# A nanobody against a tryptophan-bearing helix

A lone tryptophan stands on the C-terminal helix of the target, a Streptomyces PTS sugar transporter or possibly one domain of it. Its indole offers a broad surface for nonpolar contact in an acidic neighborhood.

Target sequence: MPDPEENAPDIDGIIKGLGGPENVQDSSTHNHDLLVVVRDVSLVDEGALKAAGAAKVSRHSETSSFKIAIGPDVDAVVWAIES

Starting nanobody, numbered sequentially rather than by an antibody scheme: EVQLVESGGGLVQAGDSLRLSCTASGRTSTILAMAWFRQAPGKEREFVSVIRWYLGIADYADSVRGRFSISADSAKNTVYLQMNSLKPEDTAVYYCAVLTDPDKRDTYDEDSYDHWGQGTQVTVSS

Co-folded model of the target and the binder:
């Protein structure tokens, strides 16, 4: 069995790619996707999110809402970024 | 698996300070929170302090608030408990614990923590 950590997201990298924890207004999950609302869209770095393990980053058209494909560890990511 | 090793305990006088350390090894990328619990002779193990690993947000039991400070060095996978103004009632075995299960929401409940150290004795004489 592969080590579950081999495909684990880089949680620090996800937080940084979202513009820091203070930039996260709201977060939740749906299936294996992280759903976030951010305060300042210009702080979101999609390249950094992908480098940290996001398979896909989608922005709802001209909103501050993002859908980020994380995988089976998405609940750990939400746990880590909720205050 | 996460393995935890505590250190820094000892015998001190009331009013003294001690700093405990807890170093994690193994699958440390799964750590979401680290906490200190303590168990005095003949008593139930009780919550002392917690730090959320990624946000750095800390909280404390009322009996230690203002005297104890928890901090983390994520590069060393280490959490510290700075214990100032120690009192005889602080005498206990202090345990480090990690929370890795995101389904566990109550960070004050020892049942939320899935990996534990062996403990380090702190004895505060009057």
């Amino acid at each position: 069995m592969p080590d579950p950590e081999e495909n684990a997201p880089d949680i620090d990298g996800i937080i940084k790619g979202l513009g820091g924890p203070e930039n996260v207004q709201d977060s939740s999950t749906h299936n294996h996707d992280l759903l976030v609302v951010v305060r300042d869209v210009s702080l979101v770095d999609e390249g950094a999110l992908k480098a940290a393990g996001a398979a896909k980053v989608s922005r709802h058209s001209e909103t501050s809402s993002f859908k980020i494909a994380i995988g089976p560890d998405v609940d750990a990511v939400v746990w880590a970024i909720e205050s | 698996e996460v393995q935890l090793v505590e250190s820094g305990g000892g015998l001190v006088q009331a009013g003294d300070s001690l700093r405990l350390s807890c170093t994690a090894s193994g699958r440390t990328s799964t750590i979401l929170a680290m906490a200190w619990f303590r168990q005095a002779p003949g008593k139930e193990r009780e919550f002392v302090s917690v730090i959320r690993w990624y946000l750095g947000i800390a909280d404390y039991a009322d009996s230690v608030r203002g005297r104890f400070s928890i901090s983390a060095d994520s590069a060393k996978n280490t959490v510290y408990l700075q214990m100032n103004s120690l009192k005889p009632e602080d005498t206990a075995v202090y345990y480090c614990a990690v929370l890795t299960d995101p389904d566990k929401r109550d960070t004050y409940d020892e049942d939320s923590y899935d990996h534990w150290g062996q403990g380090t004795q702190v004895t505060v004489s009057s």

All structures and outcomes here are computed, and none has been measured. Each round mutates the best design so far, called the incumbent.

The tryptophan is Trp79. At the start, all three nanobody CDR loops meet it, while CDR2 also reaches the target's Ile11–Ile15 helix and C-terminal tail.

## CDR2 and the rim around Trp79

Round 1, Arg52Lys/Leu55Ile, leaves predicted binding about the same, and the starting design stays. Like arginine, the CDR2 lysine lies against Trp79 and hydrogen-bonds to the target backbone at Trp79 and Glu82. Ile55 keeps leucine's contacts with target Pro21, Ile81 and Ser83.

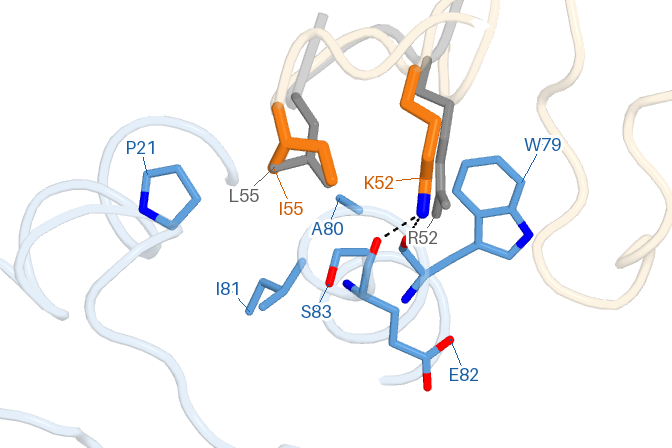
Leu55Ile and Arg52Lys near Pro21, Trp79 and Glu82, with old side chains gray, new ones orange and target residues blue. Each close-up shows one of several predicted models, with close polar atoms joined by dashes; some don't hold up in repeat predictions, and the text doesn't count them.

Round 2, Leu32Tyr/Tyr54Asn, brings a large predicted loss. CDR1's Leu32 had rested on target Ala76 and Trp79, and CDR2's Tyr54 on Ile11, Asp12, Ile15 and Ala80. The variant cannot be placed reliably, so crowding at 32 and lost surface at 54 are only possible causes.

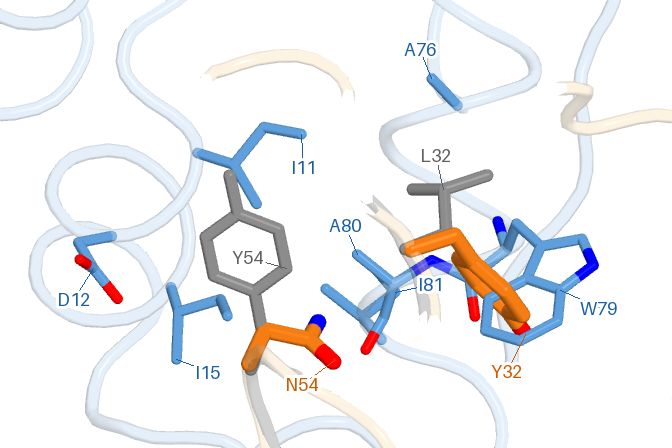
Tyr54Asn and Leu32Tyr laid onto the earlier pose, near Ile11, Asp12 and Trp79.

Round 3, Tyr54His/Leu55Ile/Asp103Ser, is favored by the calculation and becomes the incumbent. His54 gives up target Ile15, keeps Ile11 and Ala80, and gains a hydrogen bond to Asp12. Ile55 touches Pro21 and Ser83 but not Ile81. In CDR3, Ser103 makes no lasting contact, but removes a negative charge from beside target Asp75. The new bond and the relieved repulsion are both plausible contributors, and neither is isolated.

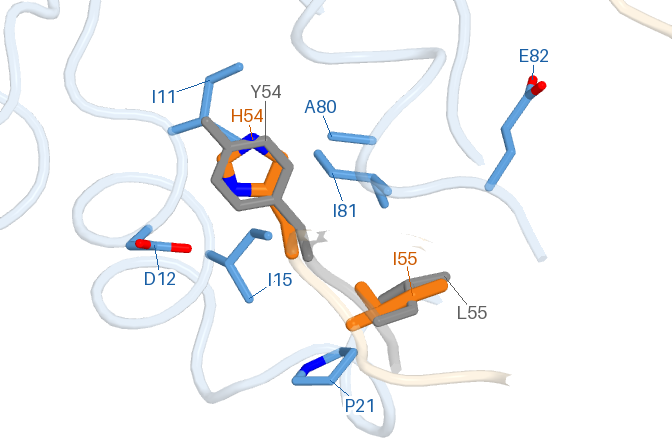
Leu55Ile and Tyr54His near Ile11, Asp12, Pro21 and Ala80.

With Leu32Val/Ile57Leu/Leu99Met in round 4, the modelled interface deteriorates sharply, and no dependable pose emerges. Leu32 and CDR3's Leu99 had both met Trp79, while CDR2's Ile57 touched Ser83. All the replacements are hydrophobic, which suggests that shape matters too.

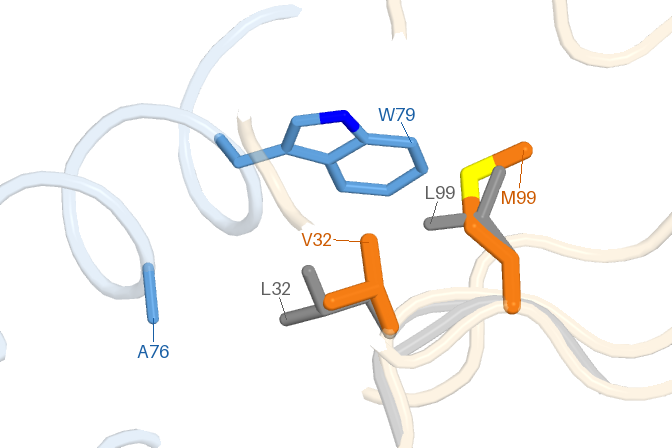
Leu32Val and Leu99Met laid onto the earlier pose, beside Ala76 and Trp79.

Round 5, Thr30Ser/Arg52Lys, is computed to be neutral and is not kept. CDR1 position 30 has no regular target contact either way, and lysine again reproduces arginine's interactions.

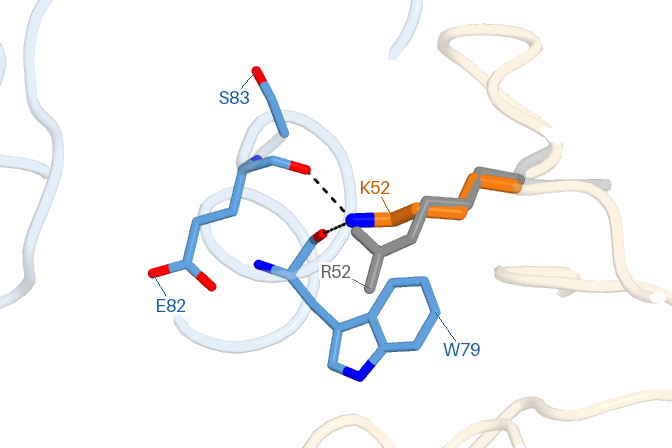
Arg52Lys beside Trp79, Glu82 and Ser83.

## CDR1 and the patch around Pro21

Gly26Ala/Leu32Ser, in round 6, is strongly disfavored by the calculation, which finds no convincing pose. CDR1's Gly26 had no stable target contact, so suspicion falls on the small, polar serine replacing leucine against Ala76 and Trp79. Losing glycine could also strain the loop, however.

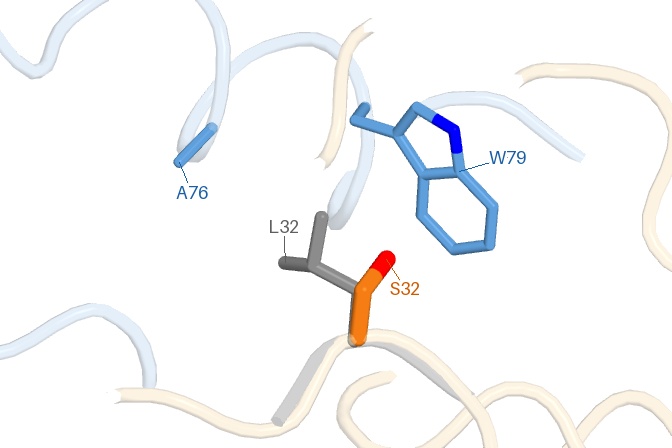
Leu32Ser laid onto the earlier pose, beside Ala76 and Trp79.

Round 7, Arg27Ile/Ile55Met, gives a poorer predicted binder. CDR1 loses Arg27's contact with target Glu5, and Met55 retains Pro21 but not Ser83. The neighboring His54 also loses its hydrogen bond to Asp12, so part of the cost may be indirect.

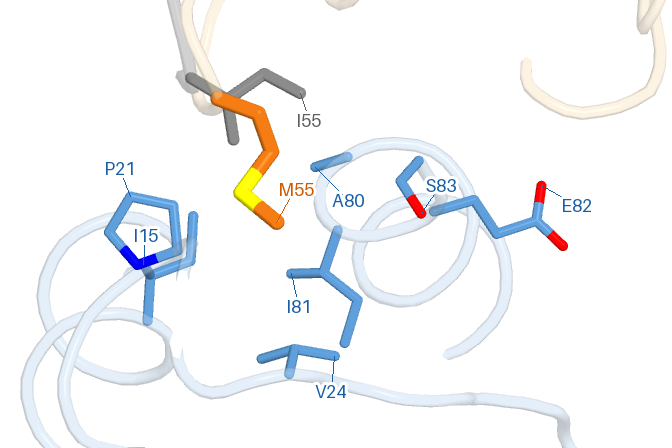
Ile55Met near Ile15, Pro21, Ile81 and Ser83.

In round 8, Gly26Ser/Leu32Trp/Pro102Ile is computed to be highly unfavorable, and its placement is uncertain. CDR3's Pro102 had lain against target Asp75, Ala76 and Trp79. Replacing it may loosen the loop, while an indole at 32 may crowd the same helix.

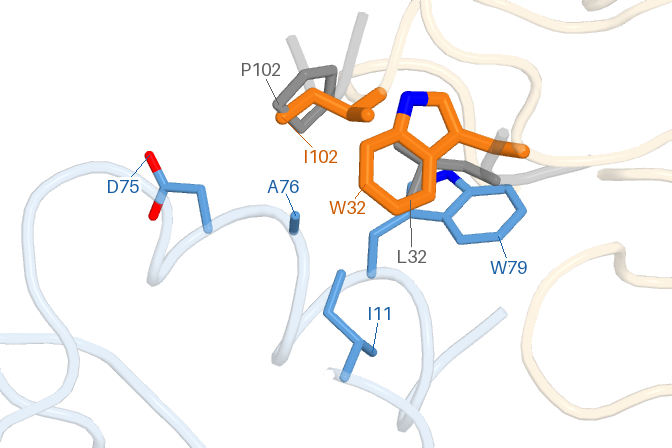
Pro102Ile and Leu32Trp near Asp75, Ala76 and Trp79.

Round 9, Thr28Asn/Leu32Glu/His54Tyr, produces a large predicted loss, with no trustworthy pose. CDR1's Thr28 had only grazed target Glu5, and tyrosine at 54 was accommodated in the starting design. The likelier cause is a carboxylate against nonpolar Ala76 and Trp79, although the His54 bond to Asp12 is forfeited too.

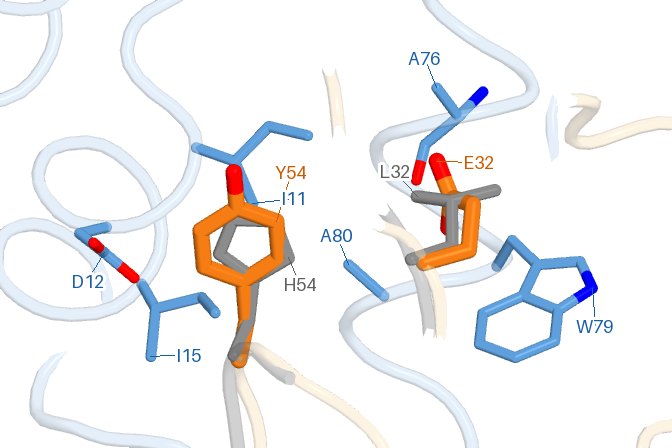
His54Tyr and Leu32Glu laid onto the earlier pose, near Asp12, Ala76 and Trp79.

Gly26Arg/Thr28Ile/Ile55Trp makes a much poorer predicted binder in round 10, again without a reliable pose. Tryptophan may be too bulky for Ile55's place by Pro21 and Ser83. Yet every variant lacking Gly26 has fared badly, so CDR1 conformation is another candidate.

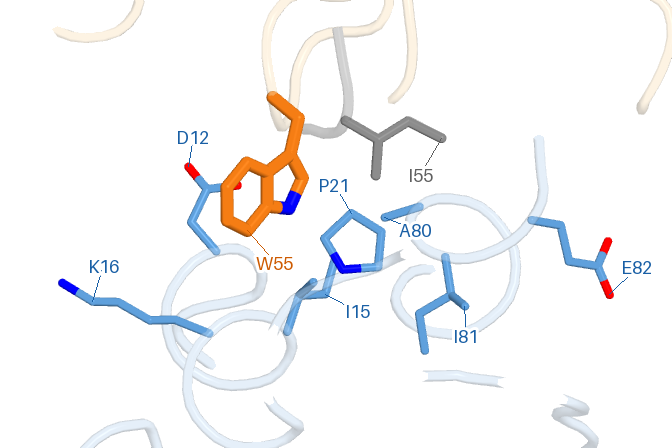
Ile55Trp near Ile15, Lys16, Pro21 and Ile81.

Round 11, Arg52Lys/Ile55Thr, is computed to be unfavorable. Thr55 keeps Pro21 but loses Ser83. Lys52 still lies against Trp79, but bonds to the backbone only at Glu82. Since lysine was tolerated before, the smaller, more polar threonine is the likelier cause, perhaps by shifting CDR2.

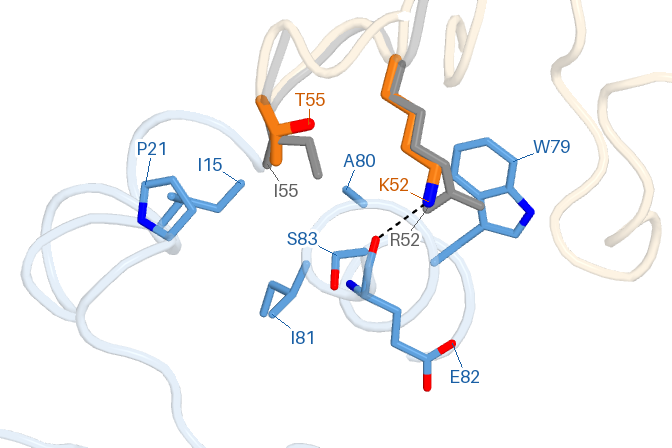
Arg52Lys and Ile55Thr near Pro21, Trp79 and Glu82.

## CDR3 and the target's C-terminal end

Round 12, Thr28His/Arg52Gly/Pro102Gly, yields a predicted loss. His28 drifts from Glu5, Gly52 surrenders arginine's backbone bonds and Trp79 contact, and Gly102 merely brushes proline's former partners. Ile55 gains target Ile15 and Ile81, and Ile57 forms a main-chain hydrogen bond with Ser83, but these apparently cannot replace the side chains removed around Trp79.

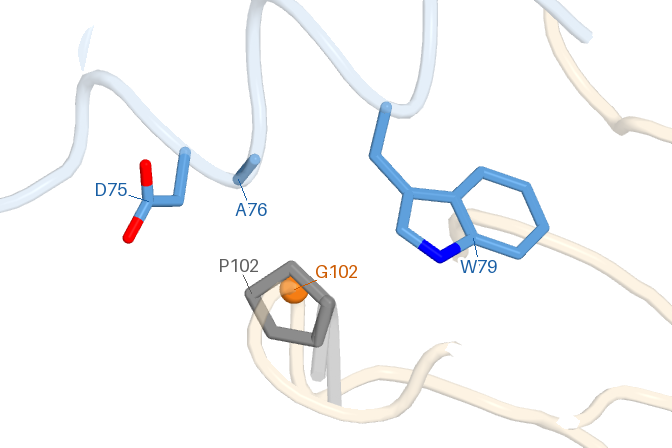
Pro102Gly beside Asp75, Ala76 and Trp79.

The calculation disfavors round 13, Ile57Arg/Arg105Met. Arg57 touches Ser83 as isoleucine did. In CDR3, Met105 only skims Trp79 and cannot form arginine's salt bridge with target Glu82, whose loss is the most evident explanation.

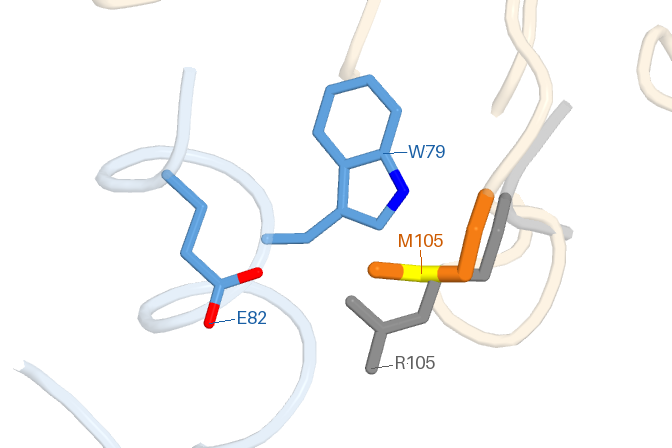
Arg105Met near Trp79 and Glu82.

Round 14, Ile57Val/Tyr108Arg, gives a predicted gain and becomes the incumbent. Val57 loses the Ser83 contact, and CDR3 position 108 has no persistent target contact before or after. The contacts do not explain this result, though added positive charge might suit an acidic target.

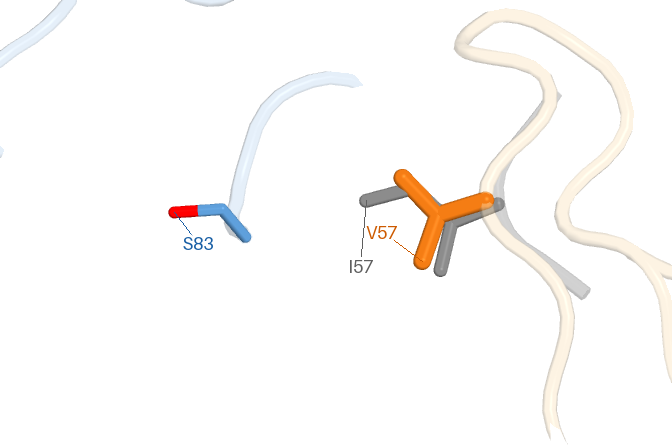
Ile57Val beside Ser83.

In round 15, Leu99Trp/Thr107Phe, the modelled interface deteriorates greatly. Both original CDR3 residues met target Trp79. Trp99 still does, but Phe107 loses contact, suggesting that the two larger rings do not fit together around the indole.

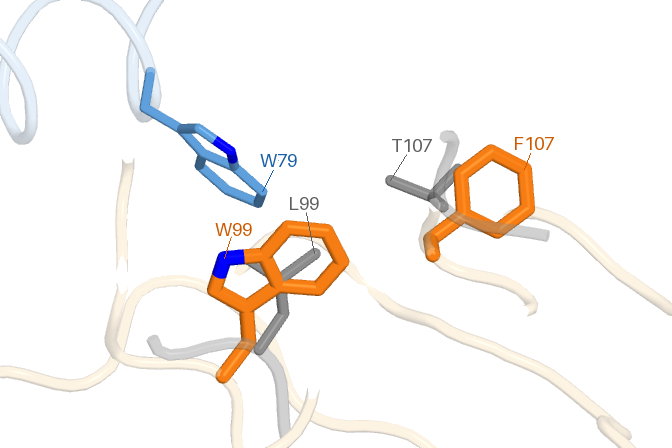
Leu99Trp and Thr107Phe around Trp79.

Round 16, Thr30Ser/Arg52Lys/Ala58Thr, leaves predicted binding essentially unchanged, so the incumbent stands. Lys52 preserves arginine's interactions, while Ser30 and CDR2's Thr58 make no consistent target contact. Ile55 picks up Ile81 without evident benefit.

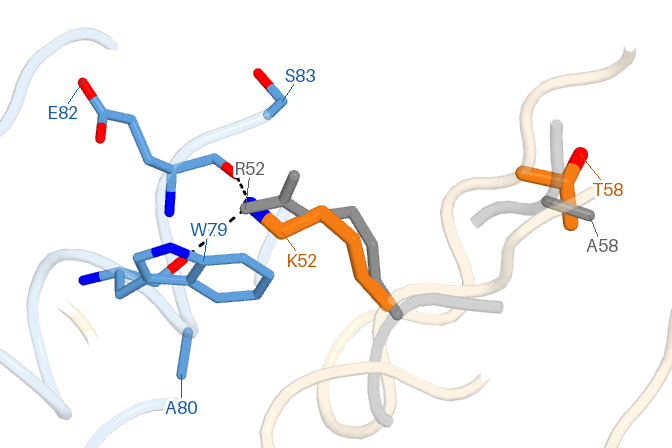
Arg52Lys and Ala58Thr, with target Trp79, Ala80, Glu82 and Ser83.

## The interface as a whole

The best design comes from round 14 and carries Tyr54His/Leu55Ile/Ile57Val/Asp103Ser/Tyr108Arg. It is a much better predicted binder than the start, with a moderately confident modelled interface.

Final nanobody: EVQLVESGGGLVQAGDSLRLSCTASGRTSTILAMAWFRQAPGKEREFVSVIRWHIGVADYADSVRGRFSISADSAKNTVYLQMNSLKPEDTAVYYCAVLTDPSKRDTRDEDSYDHWGQGTQVTVSS

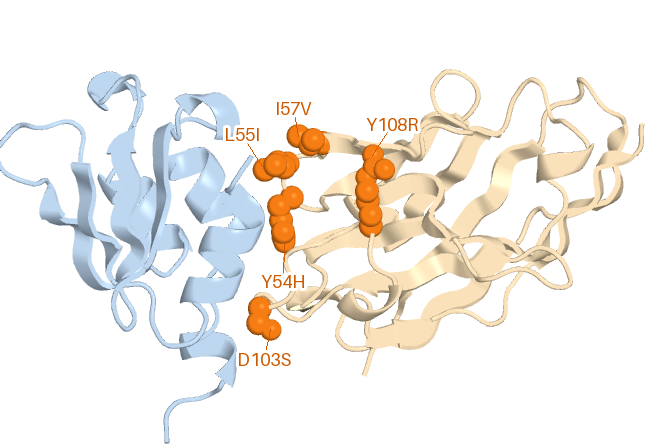
The final complex, with the target pale blue, the nanobody pale orange and side chains that differ from the start as orange spheres.

The predictions favor enclosing target Trp79 with compact side chains: the nanobody's Leu32, Ala33, Leu99, Pro102 and Thr107, supported by a backbone hydrogen bond from Lys104. Every variant replacing Leu32 shows a large predicted loss, although each carries other mutations too.

Around this core, they favor arginine or lysine at binder position 52 to reach the target backbone, Arg105 to pair with Glu82, histidine at 54 facing Asp12, and isoleucine or leucine at 55 against Pro21. Neutral Ser103 and the Val57/Arg108 pair accompany predicted gains, but their individual contributions are unresolved.

The calculations argue against adding bulky rings around Trp79, stripping its partners down to glycine, placing acidic groups near Asp75 or Ala76 and, more tentatively, replacing the nanobody's Gly26.